# Antibody Fv variants against a Bacteroidota thioesterase

The target is a thioesterase from Bacteroidota, possibly a single domain of it: MKNAFRHDIRVRYEETDAMGMVYYGNYARYLEVVRAEMIRAEGLSYVLMEEQGVLMPVLRMNVTYRGIAVYDDLIQAKSVVLGGIGKTITYKTELFVKDRLINESEVELIFLDRARRRPVACPAVFVTALEKFCVF

Starting Fv, numbered sequentially along each chain: VH: EVQLVESGGGLVQPGGSLRLSCAASGYISDDDTIHWVRQAPGKGLEWVGMILMAFDYTRFNPNFKDRFTISADTSKNTAYLQMNSLRAEDTAVYYCATMEYDRMSFDYWGQGTLVTVSS VL: DIQMTQSPSSLSASVGDRVTITCKSSQSLYDKNYGRIQLAWYQQKPGKAPKLLIYWASTLQSGVPSRFSGSGSGTDFTLTISSLQPEDFATYYCQQSAYRLLTFGQGTKVEIK

The predicted pose of the binder on its target:
């Protein structure tokens, strides 16, 4: 992924099971961290979007588990935005441990007006910030 | 639908080494683990360690970590327990068993193989 | 390490009796990742491998007779045989998989009176 945002996540003990492996449900949490850090790296945040009255609930999530991570592993995330940013945004994220692909996902979110609970376009300042990660 | 067959047990002198095999027939999911559990004569069950064969990931009961190693040959669908520096207290029946990821319990067991450590 | 203590160590009972075996763990066996109590019960007959009876403290394994049941939460667990049958004379073990060092109870031998 040429335009990928990159972010590292250290696996914590509490995220692992009795076998020492990351419980599969915790990968969704890692994906959320990567999305949040992507916009933060551009000087923005989801808190700022919520202050503008816009929410970003997940519409769908597709996750493929190709390997494992264990306590104290360093997960190296690579994430891009698939296509353009409109009323929805789609993230493609790959997670690696020591250069091995362990997880890949697509997550689609929708932008909602908080007050009216209806779809809206992503605010322009966020579109401008995220355009560098878009791949077509 | 998984069948497990242990082999490689026998008589060995103290300080010796022995390699046990656990051959699996049937499907083992990439998420499922193979465990070694032992039972000394007249005693209870003791967990030895495990391997996740798909990713060559192992964990051990600390009492055995320095003397025992676990490996696998995925082309043969077989896990191995290498036991070194054997002691009389290692005399036991050694079982292999599968642990289903979601249930975290031992659903399939082999018949066991006896290891006797004696002069 | 999580200690698993079974009571009694052995018991004698007659066919048709209700039998209760207890297992106590030194810490809660609730696994917040799985949302499950990671406690299993096994039956072992002489010269045979253990057989899974109960997982998640109270869920009956497929093919196990309904006279077997499990209950409990936190640290205190019970295996019950509602009407003991001749084939139920065996040793029973509890086992935890909520913590990294998997541990078994010391076993409870059920003998014919």
């Amino acid at each position: 992924m040429k335009n990928a945002f990159r972010h590292d996540i250290r696996v914590r003990y509490e995220e692992t099971d009795a076998m020492g492996m990351v419980y599969y449900g915790n990968y969704a949490r890692y994906l959320e961290v990567v999305r949040a850090e992507m916009i933060r790296a551009e000087g923005l945040s989801y808190v700022l979007m919520e202050e503008q009255g816009v929410l970003m609930p997940v519409l769908r999530m597709n996750v493929t588990y190709r390997g494992i991570a264990v306590y104290d592993d360093l997960i190296q995330a690579k994430s891009v935005v698939l296509g353009g940013i409109g009323k929805t945004i789609t993230y493609k994220t790959e997670l690696f441990v020591k250069d091995r692909l362990i997880n890949e996902s697509e997550v689609e979110l929708i932008f909602l007006d908080r007050a009216r609970r209806r779809p809206v376009a992503c605010p322009a300042v966020f579109v401008t910030a995220l355009e560098k990660f878009c791949v077509f | 639908e998984v069948q497990l067959v242990e082999s490689g047990g026998g008589l060995v002198q103290p300080g010796g080494s022995l390699r046990l095999s656990c051959a699996a027939s049937g499907y083992i999911s990439d998420d499922d683990t193979i465990h070694w559990v032992r039972q000394a004569p007249g005693k209870g069950l003791e967990w030895v360690g495990m391997i996740l064969m798909a990713f060559d990931y192992t964990r051990f009961n600390p009492n055995f970590k320095d003397r025992f190693t676990i490996s696998a040959d995925t082309s043969k669908n077989t896990a191995y327990l290498q036991m070194n520096s054997l002691r009389a207290e290692d005399t036991a029946v050694y079982y292999c068993a599968t642990m289903e990821y979601d249930r975290m319990s031992f659903d399939y067991w082999g018949q066991g193989t006896l290891v006797t450590v004696s002069s | 390490d999580i200690q698993m203590t079974q009571s009694p160590s052995s018991l004698s009972a007659s066919v048709g009796d209700r039998v209760t075996i207890t297992c106590k763990s030194s810490q809660s066996l609730y696994d917040k990742n799985y949302g499950r109590i990671q406690l299993a019960w096994y039956q072992q007959k002489p010269g045979k491998a253990p057989k899974l009876l109960i997982y998640w403290a109270s869920t009956l394994q497929s093919g196990v007779p309904s006279r077997f049941s499990g209950s409990g939460s936190g640290t205190d667990f019970t295996l019950t045989i509602s009407s003991l049958q001749p084939e139920d004379f065996a040793t029973y073990y509890c086992q935890q998989s909520a913590y990294r060092l998997l541990t078994f109870g010391q076993g409870t031998k059920v003998e014919i009176k």

All structures and binding effects described here are predicted by computation, and none has been measured in the laboratory.

## Contacts along target residues E14 to M19

VH H35->Y makes predicted binding much weaker than in the starting design, which remains the working design. The histidine, in CDR-H1, rests against target M19. With tyrosine in its place the complex cannot be modelled reliably, so the new contacts are unknown. One possible explanation is that the larger ring does not fit the space beside the methionine.

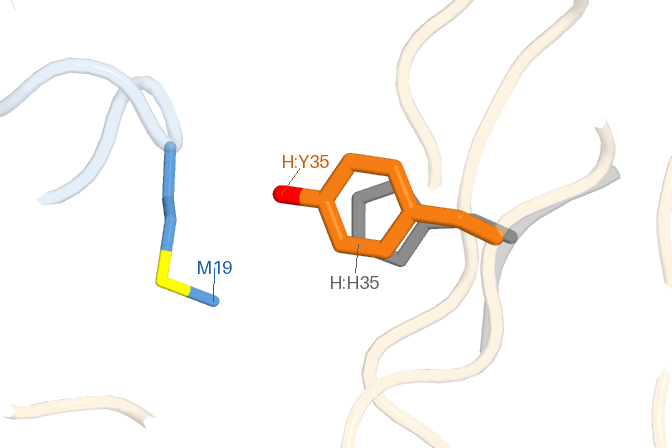
VH H35->Y beside target M19, with the old side chain in gray, the new one in orange and the target in blue. Each close-up shows one of several predicted models, with close polar atoms joined by dashes; the description keeps to bonds found in a majority of the models.

With VL N33->L, the design ranks about the same, and the mutation is not kept. This CDR-L1 asparagine hydrogen-bonds to the backbone of target E14 and T16 and to target N26, and it lies against target Y23. Leucine cannot form those bonds, but it fits against target E15, T16, D17 and Y23, while VL R100 gains a hydrogen bond to the target D17 backbone. The new contacts appear to roughly offset the lost ones.

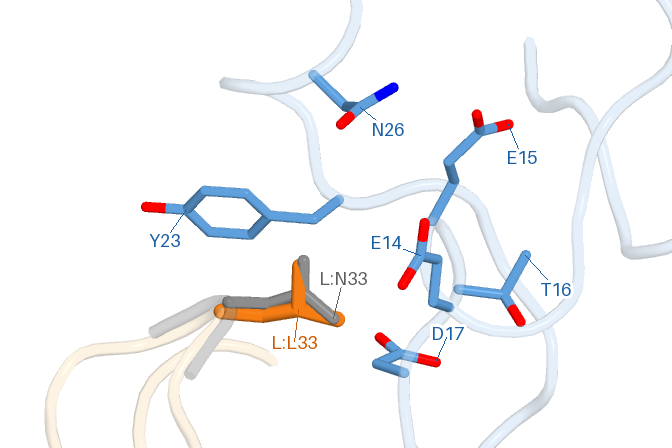
VL N33->L with target E14, E15, T16, D17, Y23 and N26.

VL S97->R sharply decreases predicted affinity and is discarded. The serine, in CDR-L3, only grazes target A18, and the arginine variant has no dependable binding geometry. Since serine offers little direct contact to lose, the penalty more likely comes from introducing a long, charged side chain where a small one sat.

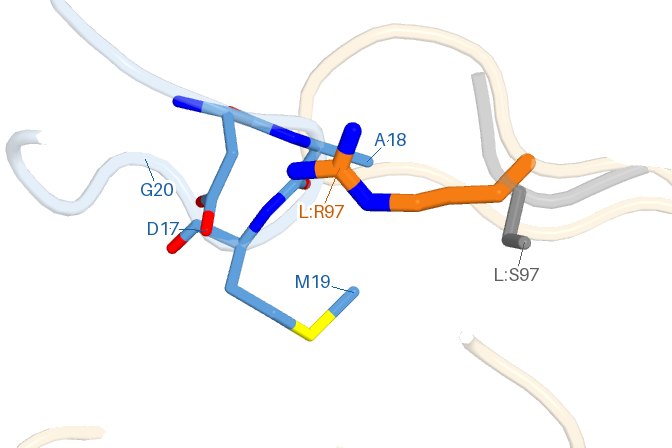
VL S97->R, superimposed on the earlier design's pose, with target D17, A18, M19 and G20.

VL Y99->E also ranks far below the working design, so tyrosine stays. This CDR-L3 residue makes only marginal contact with target A18, and the position of the glutamate variant on the target is uncertain. The contacts do not explain so large a loss, although the ring may help to hold its own loop in shape.

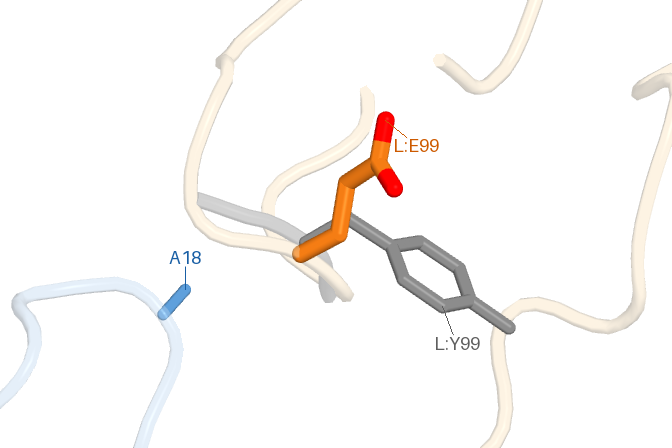
VL Y99->E near target A18.

## The surface around target M19, M21 and I68

VH Y57->Q weakens the modelled interaction and is not adopted. In CDR-H2, the tyrosine hydrogen-bonds to the backbone of target M19 and covers a hydrophobic patch made of target M19, M21, I68 and V70. No trustworthy pose emerges with glutamine. Its amide can form hydrogen bonds, but it lacks the broad aromatic face that probably suits this patch.

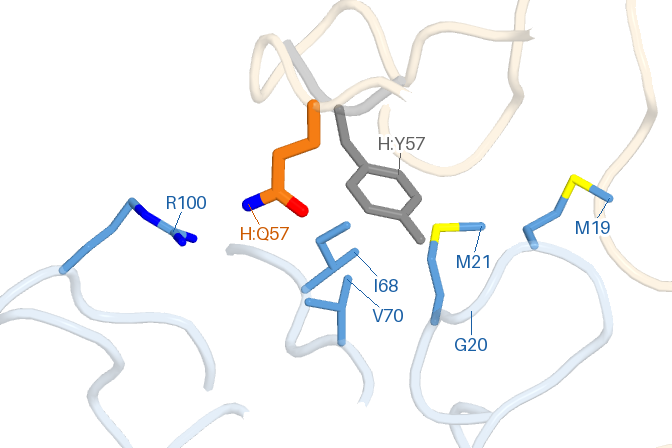
VH Y57->Q with target M19, G20, M21, I68, V70 and R100.

For VH Y57->F + VL Y34->H + VL A98->P + VL R100->D, predicted binding is much weaker, and the set is dropped. The variant cannot be placed with confidence, so only the original contacts are known. Phenylalanine removes the hydroxyl of VH Y57, a residue that bonds to the target M19 backbone. VL Y34 hydrogen-bonds to target D17 and lies against both it and target Y23. VL A98 brushes target A18, and VL R100 contacts target Y13 and hydrogen-bonds to target T16. Proline could distort CDR-L3, and aspartate puts a negative charge near an acidic stretch of the target, but the loss cannot be assigned to any one mutation.

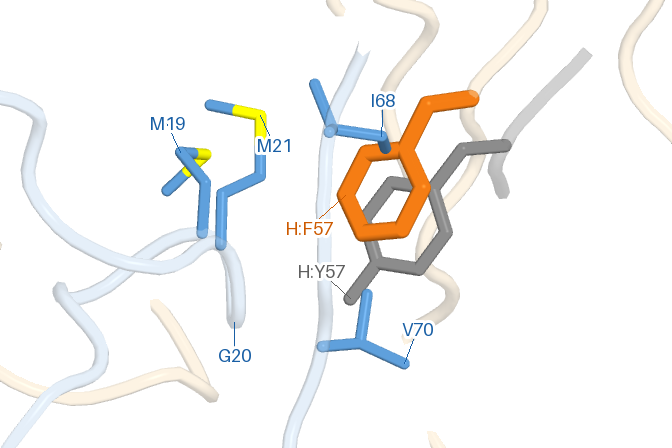
VH Y57->F, one mutation of the combination, with target M19, G20, M21, I68 and V70.

Predicted affinity decreases steeply with VH M104->R, leaving the working design unchanged. This CDR-H3 methionine surrounds target M19 together with residues such as VH H35, VH M50 and VL L102. The arginine variant yields no reliable pose. Arginine is also long and flexible, but its charge would plausibly be costly to bury against a nonpolar side chain.

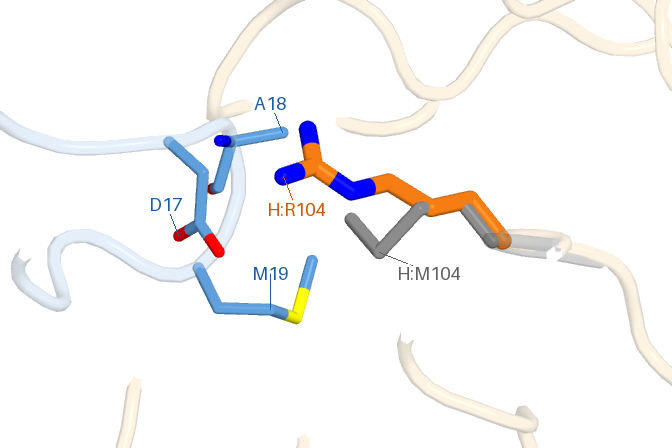
VH M104->R, overlaid on the earlier design's pose, with target D17, A18 and M19.

VH L52->K makes predicted binding stronger, and this variant becomes the working design. The CDR-H2 leucine touches target M21 and I68, whereas lysine keeps only the contact with M21. The contacts therefore do not account for the gain. Lysine may be able to lay its hydrocarbon stem against the methionine while its charged tip stays in water.

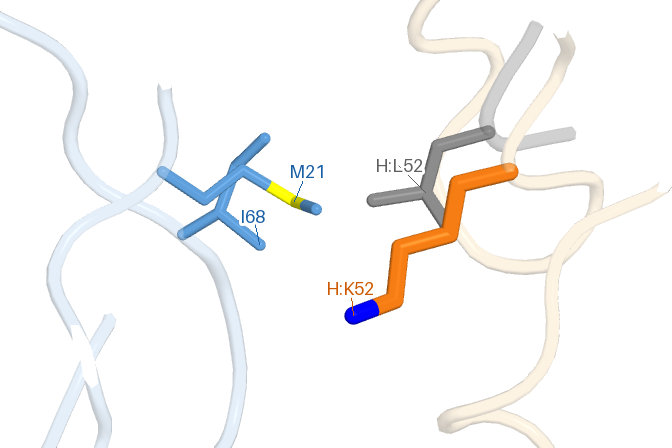
VH L52->K with target M21 and I68.

On this new background, VH Y57->L ranks far lower and is rejected. Tyrosine here bonds to the target M19 backbone and contacts target M21, I68 and V70. Leucine still reaches M21 and I68 but loses the hydrogen bond and the contact with V70. Hydrophobic character alone seems insufficient at this position, and the reach or flat shape of the ring may matter.

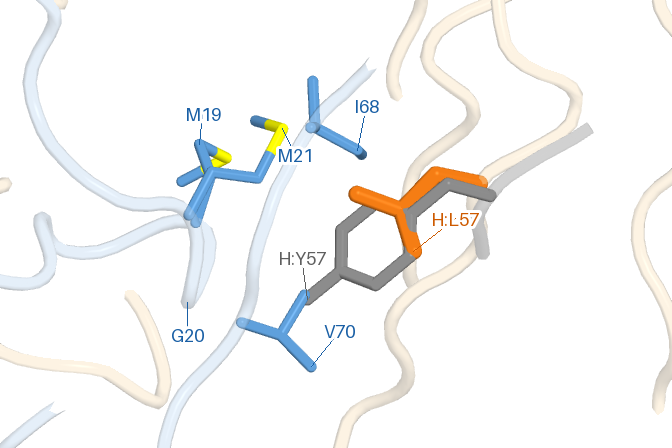
VH Y57->L with target M19, G20, M21, I68 and V70.

VH Y57->Q, now in the presence of VH K52, again decreases predicted affinity and is not carried forward. Glutamine gives up the tyrosine's contacts with target M19, M21 and V70. It instead hydrogen-bonds to the target I68 backbone and lies against target I68 and target R100. Its neighbours change too: VH M50 meets target M21, VH R59 meets target V70, the VH F55 backbone bonds to target R100, and VH K52 loses target M21. These substitute contacts may explain why glutamine costs less than leucine while still falling short of tyrosine.

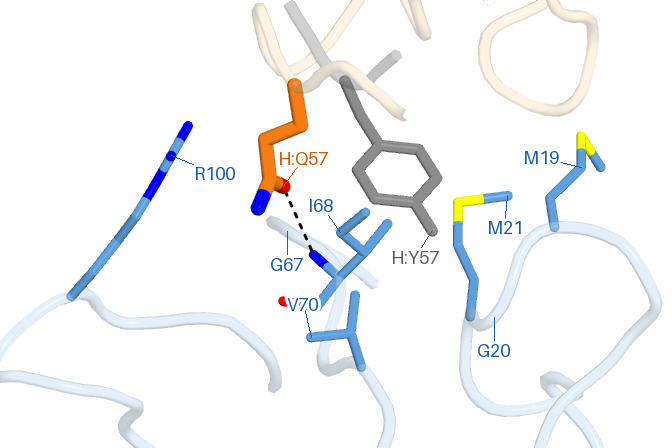
VH Y57->Q with target M19, G20, M21, G67, I68, V70 and R100.

## The target's D17 loop and the adjoining hydrophobic patch

VL R100->H leaves predicted binding essentially unchanged, and arginine is retained. Histidine preserves the arginine's contact with target Y13 and its hydrogen bond to target T16. It adds contacts with target A18, G20 and Y71, a bond from its own backbone to target Y13, and a bond to the target D17 backbone. Elsewhere, VH M104 reaches target D17 and the VL N33 backbone bonds to target Y23. However, VH F55 loses target R66, and VH Y101 loses both its packing and its hydrogen bond with target Y24. The local gains seem to be cancelled by losses across the interface.

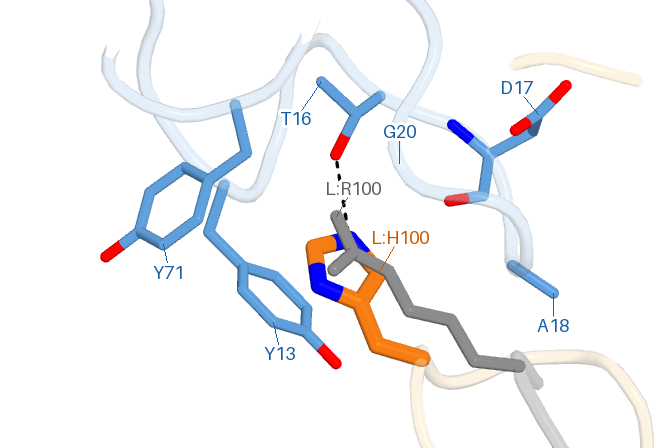
VL R100->H with target Y13, T16, D17, A18, G20 and Y71.

The modelled interaction gets much weaker with VH Y57->R, which is set aside. Tyrosine bonds to the target M19 backbone and covers target M21, I68 and V70, whereas the arginine variant has no well-defined placement. A charged group is probably a poor match for this nonpolar patch. Like glutamine and leucine, arginine also removes the aromatic ring.

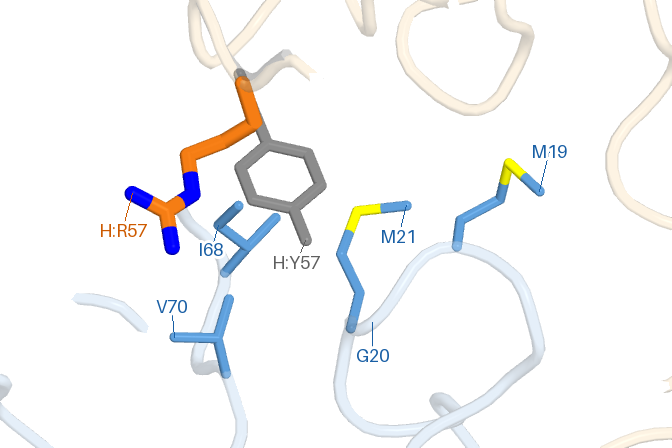
VH Y57->R, placed on the earlier design's pose, with target M19, G20, M21, I68 and V70.

VL Y34->R increases predicted affinity and joins VH K52 in the working design. In CDR-L1, arginine keeps the tyrosine's packing against target D17 and Y23 and replaces the hydrogen bond to D17 with a salt bridge. VH Y101 also gains contact with target Y23. The likely benefit is that the positive charge finds an acidic partner without sacrificing the existing packing.

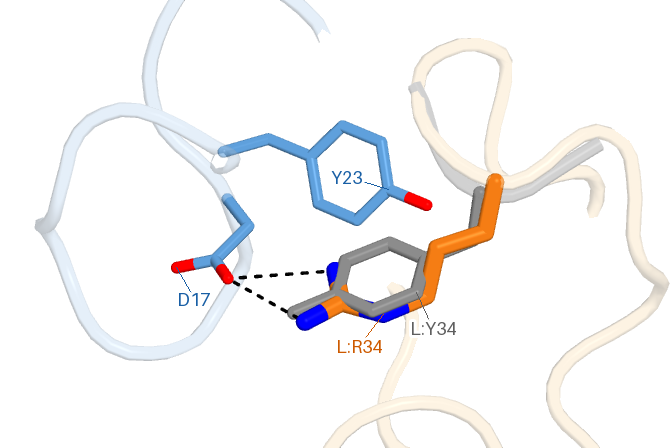
VL Y34->R with target D17 and Y23.

## Target Y23, Y24 and the neighbouring loops

VH D31->F + VH Y57->F + VH D102->E + VL G35->K ranks higher and becomes the working design. VH D31, in CDR-H1, has no persistent contact with the target, while phenylalanine there nestles against target Y24 and Y65. VH F57 loses the tyrosine's bond to the target M19 backbone but still covers target M21, I68 and V70. In CDR-H3, VH D102 hydrogen-bonds to target Y24, and the longer glutamate instead bonds to and lies against target Y23. Neither glycine nor lysine at VL 35 engages the target consistently.

The new aromatic packing is a plausible contributor, but no variant isolates it. The result does suggest that the hydroxyl at VH 57 can be spared in this setting. Because VH Y57->F appears in both a lower-ranking and a higher-ranking combination, its own effect remains unknown.

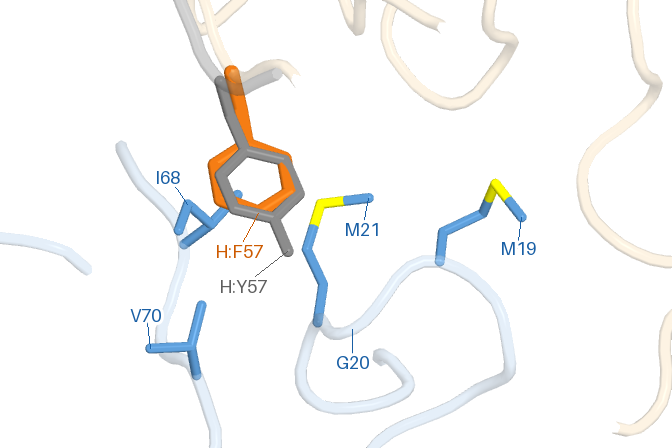
VH Y57->F, as part of this combination, with target M19, G20, M21, I68 and V70.

Predicted affinity holds about steady with VH F55->W, so phenylalanine remains. Both rings lie along target R66, G67 and I68 from CDR-H2. Tryptophan adds a hydrogen bond to the target R66 backbone, while VL N33 loses its bond to the target E14 backbone. The site appears to accept a larger ring without any net benefit.

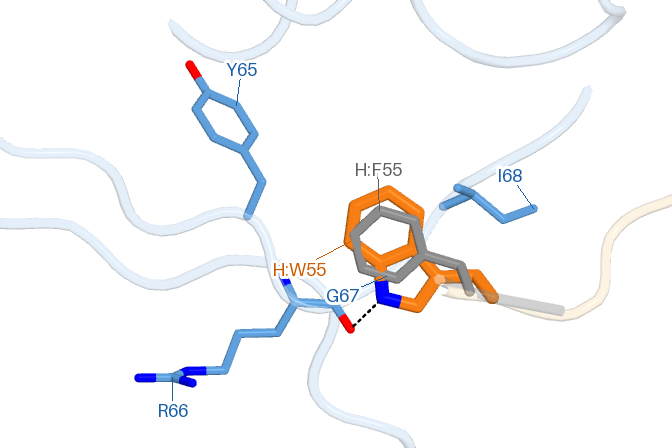
VH F55->W with target Y65, R66, G67 and I68.

VH H35->M + VH R59->H + VH E102->G + VL R100->W makes the modelled interaction far weaker and is not kept. VH M35 lacks the histidine's steady contact with target M19. VH H59 retains the arginine's bond to the target M19 backbone but no longer packs against that residue. VH G102 loses the glutamate's bond and packing with target Y23. VL W100 only skims target A18, whereas arginine contacts target Y13, A18 and G20 and bonds to target T16. VH M99 gains contact with target M19, but VH F57 loses target M21 and VL N33 loses its bond to the target E14 backbone. This widespread thinning of contacts probably explains the decline, although the share of each mutation is unresolved.

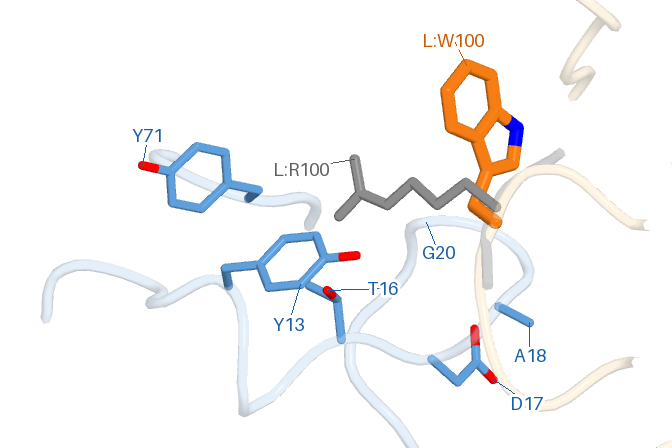
VL R100->W, one mutation of the set, with target Y13, T16, D17, A18, G20 and Y71.

## The whole interface

The best design overall carries VH D31->F + VH L52->K + VH Y57->F + VH D102->E + VL Y34->R + VL G35->K. It ranks far higher than the starting design, and its interface is predicted with confidence.

Final sequence: VH: EVQLVESGGGLVQPGGSLRLSCAASGYISDFDTIHWVRQAPGKGLEWVGMIKMAFDFTRFNPNFKDRFTISADTSKNTAYLQMNSLRAEDTAVYYCATMEYERMSFDYWGQGTLVTVSS VL: DIQMTQSPSSLSASVGDRVTITCKSSQSLYDKNRKRIQLAWYQQKPGKAPKLLIYWASTLQSGVPSRFSGSGSGTDFTLTISSLQPEDFATYYCQQSAYRLLTFGQGTKVEIK

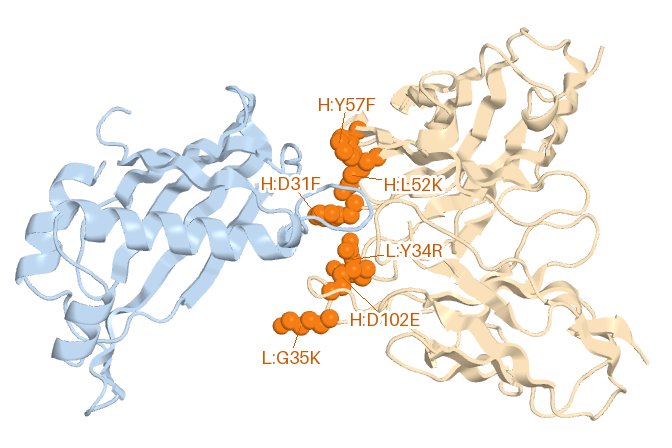
The final complex, with the target in pale blue, the binder in pale orange and the side chains that differ from the start as orange spheres.

The predictions favor a close-fitting enclosure for target M19, formed by VH H35, M50, R59 and M104 with VL L102. Next to it, they favor an aromatic ring at VH 57 over target M21, I68 and V70, and either phenylalanine or tryptophan at VH 55 along target R66 to I68. Lysine is preferred to leucine at VH 52, for reasons the contacts leave open.

Along the target's acidic stretch, the favored arrangement pairs positive charges with specific partners: VL R34 with target D17, and the unchanged VL K32 with target E14. Asparagine and leucine serve about equally at VL 33, as do arginine and histidine at VL 100. Target Y23, Y24 and Y65 are met by the aromatic VH F31 and Y101 and the hydrogen-bonding VH E102, although VH F31 and E102 are supported only as part of a combination.

The predictions argue against glutamine, leucine or arginine at VH 57, tyrosine at VH 35 and arginine at VH 104. They also disfavor arginine at VL 97 and glutamate at VL 99, even though the original residues hardly meet the target. Added contacts at one position do not by themselves increase predicted affinity, so each mutation is best judged by what it preserves across the whole interface.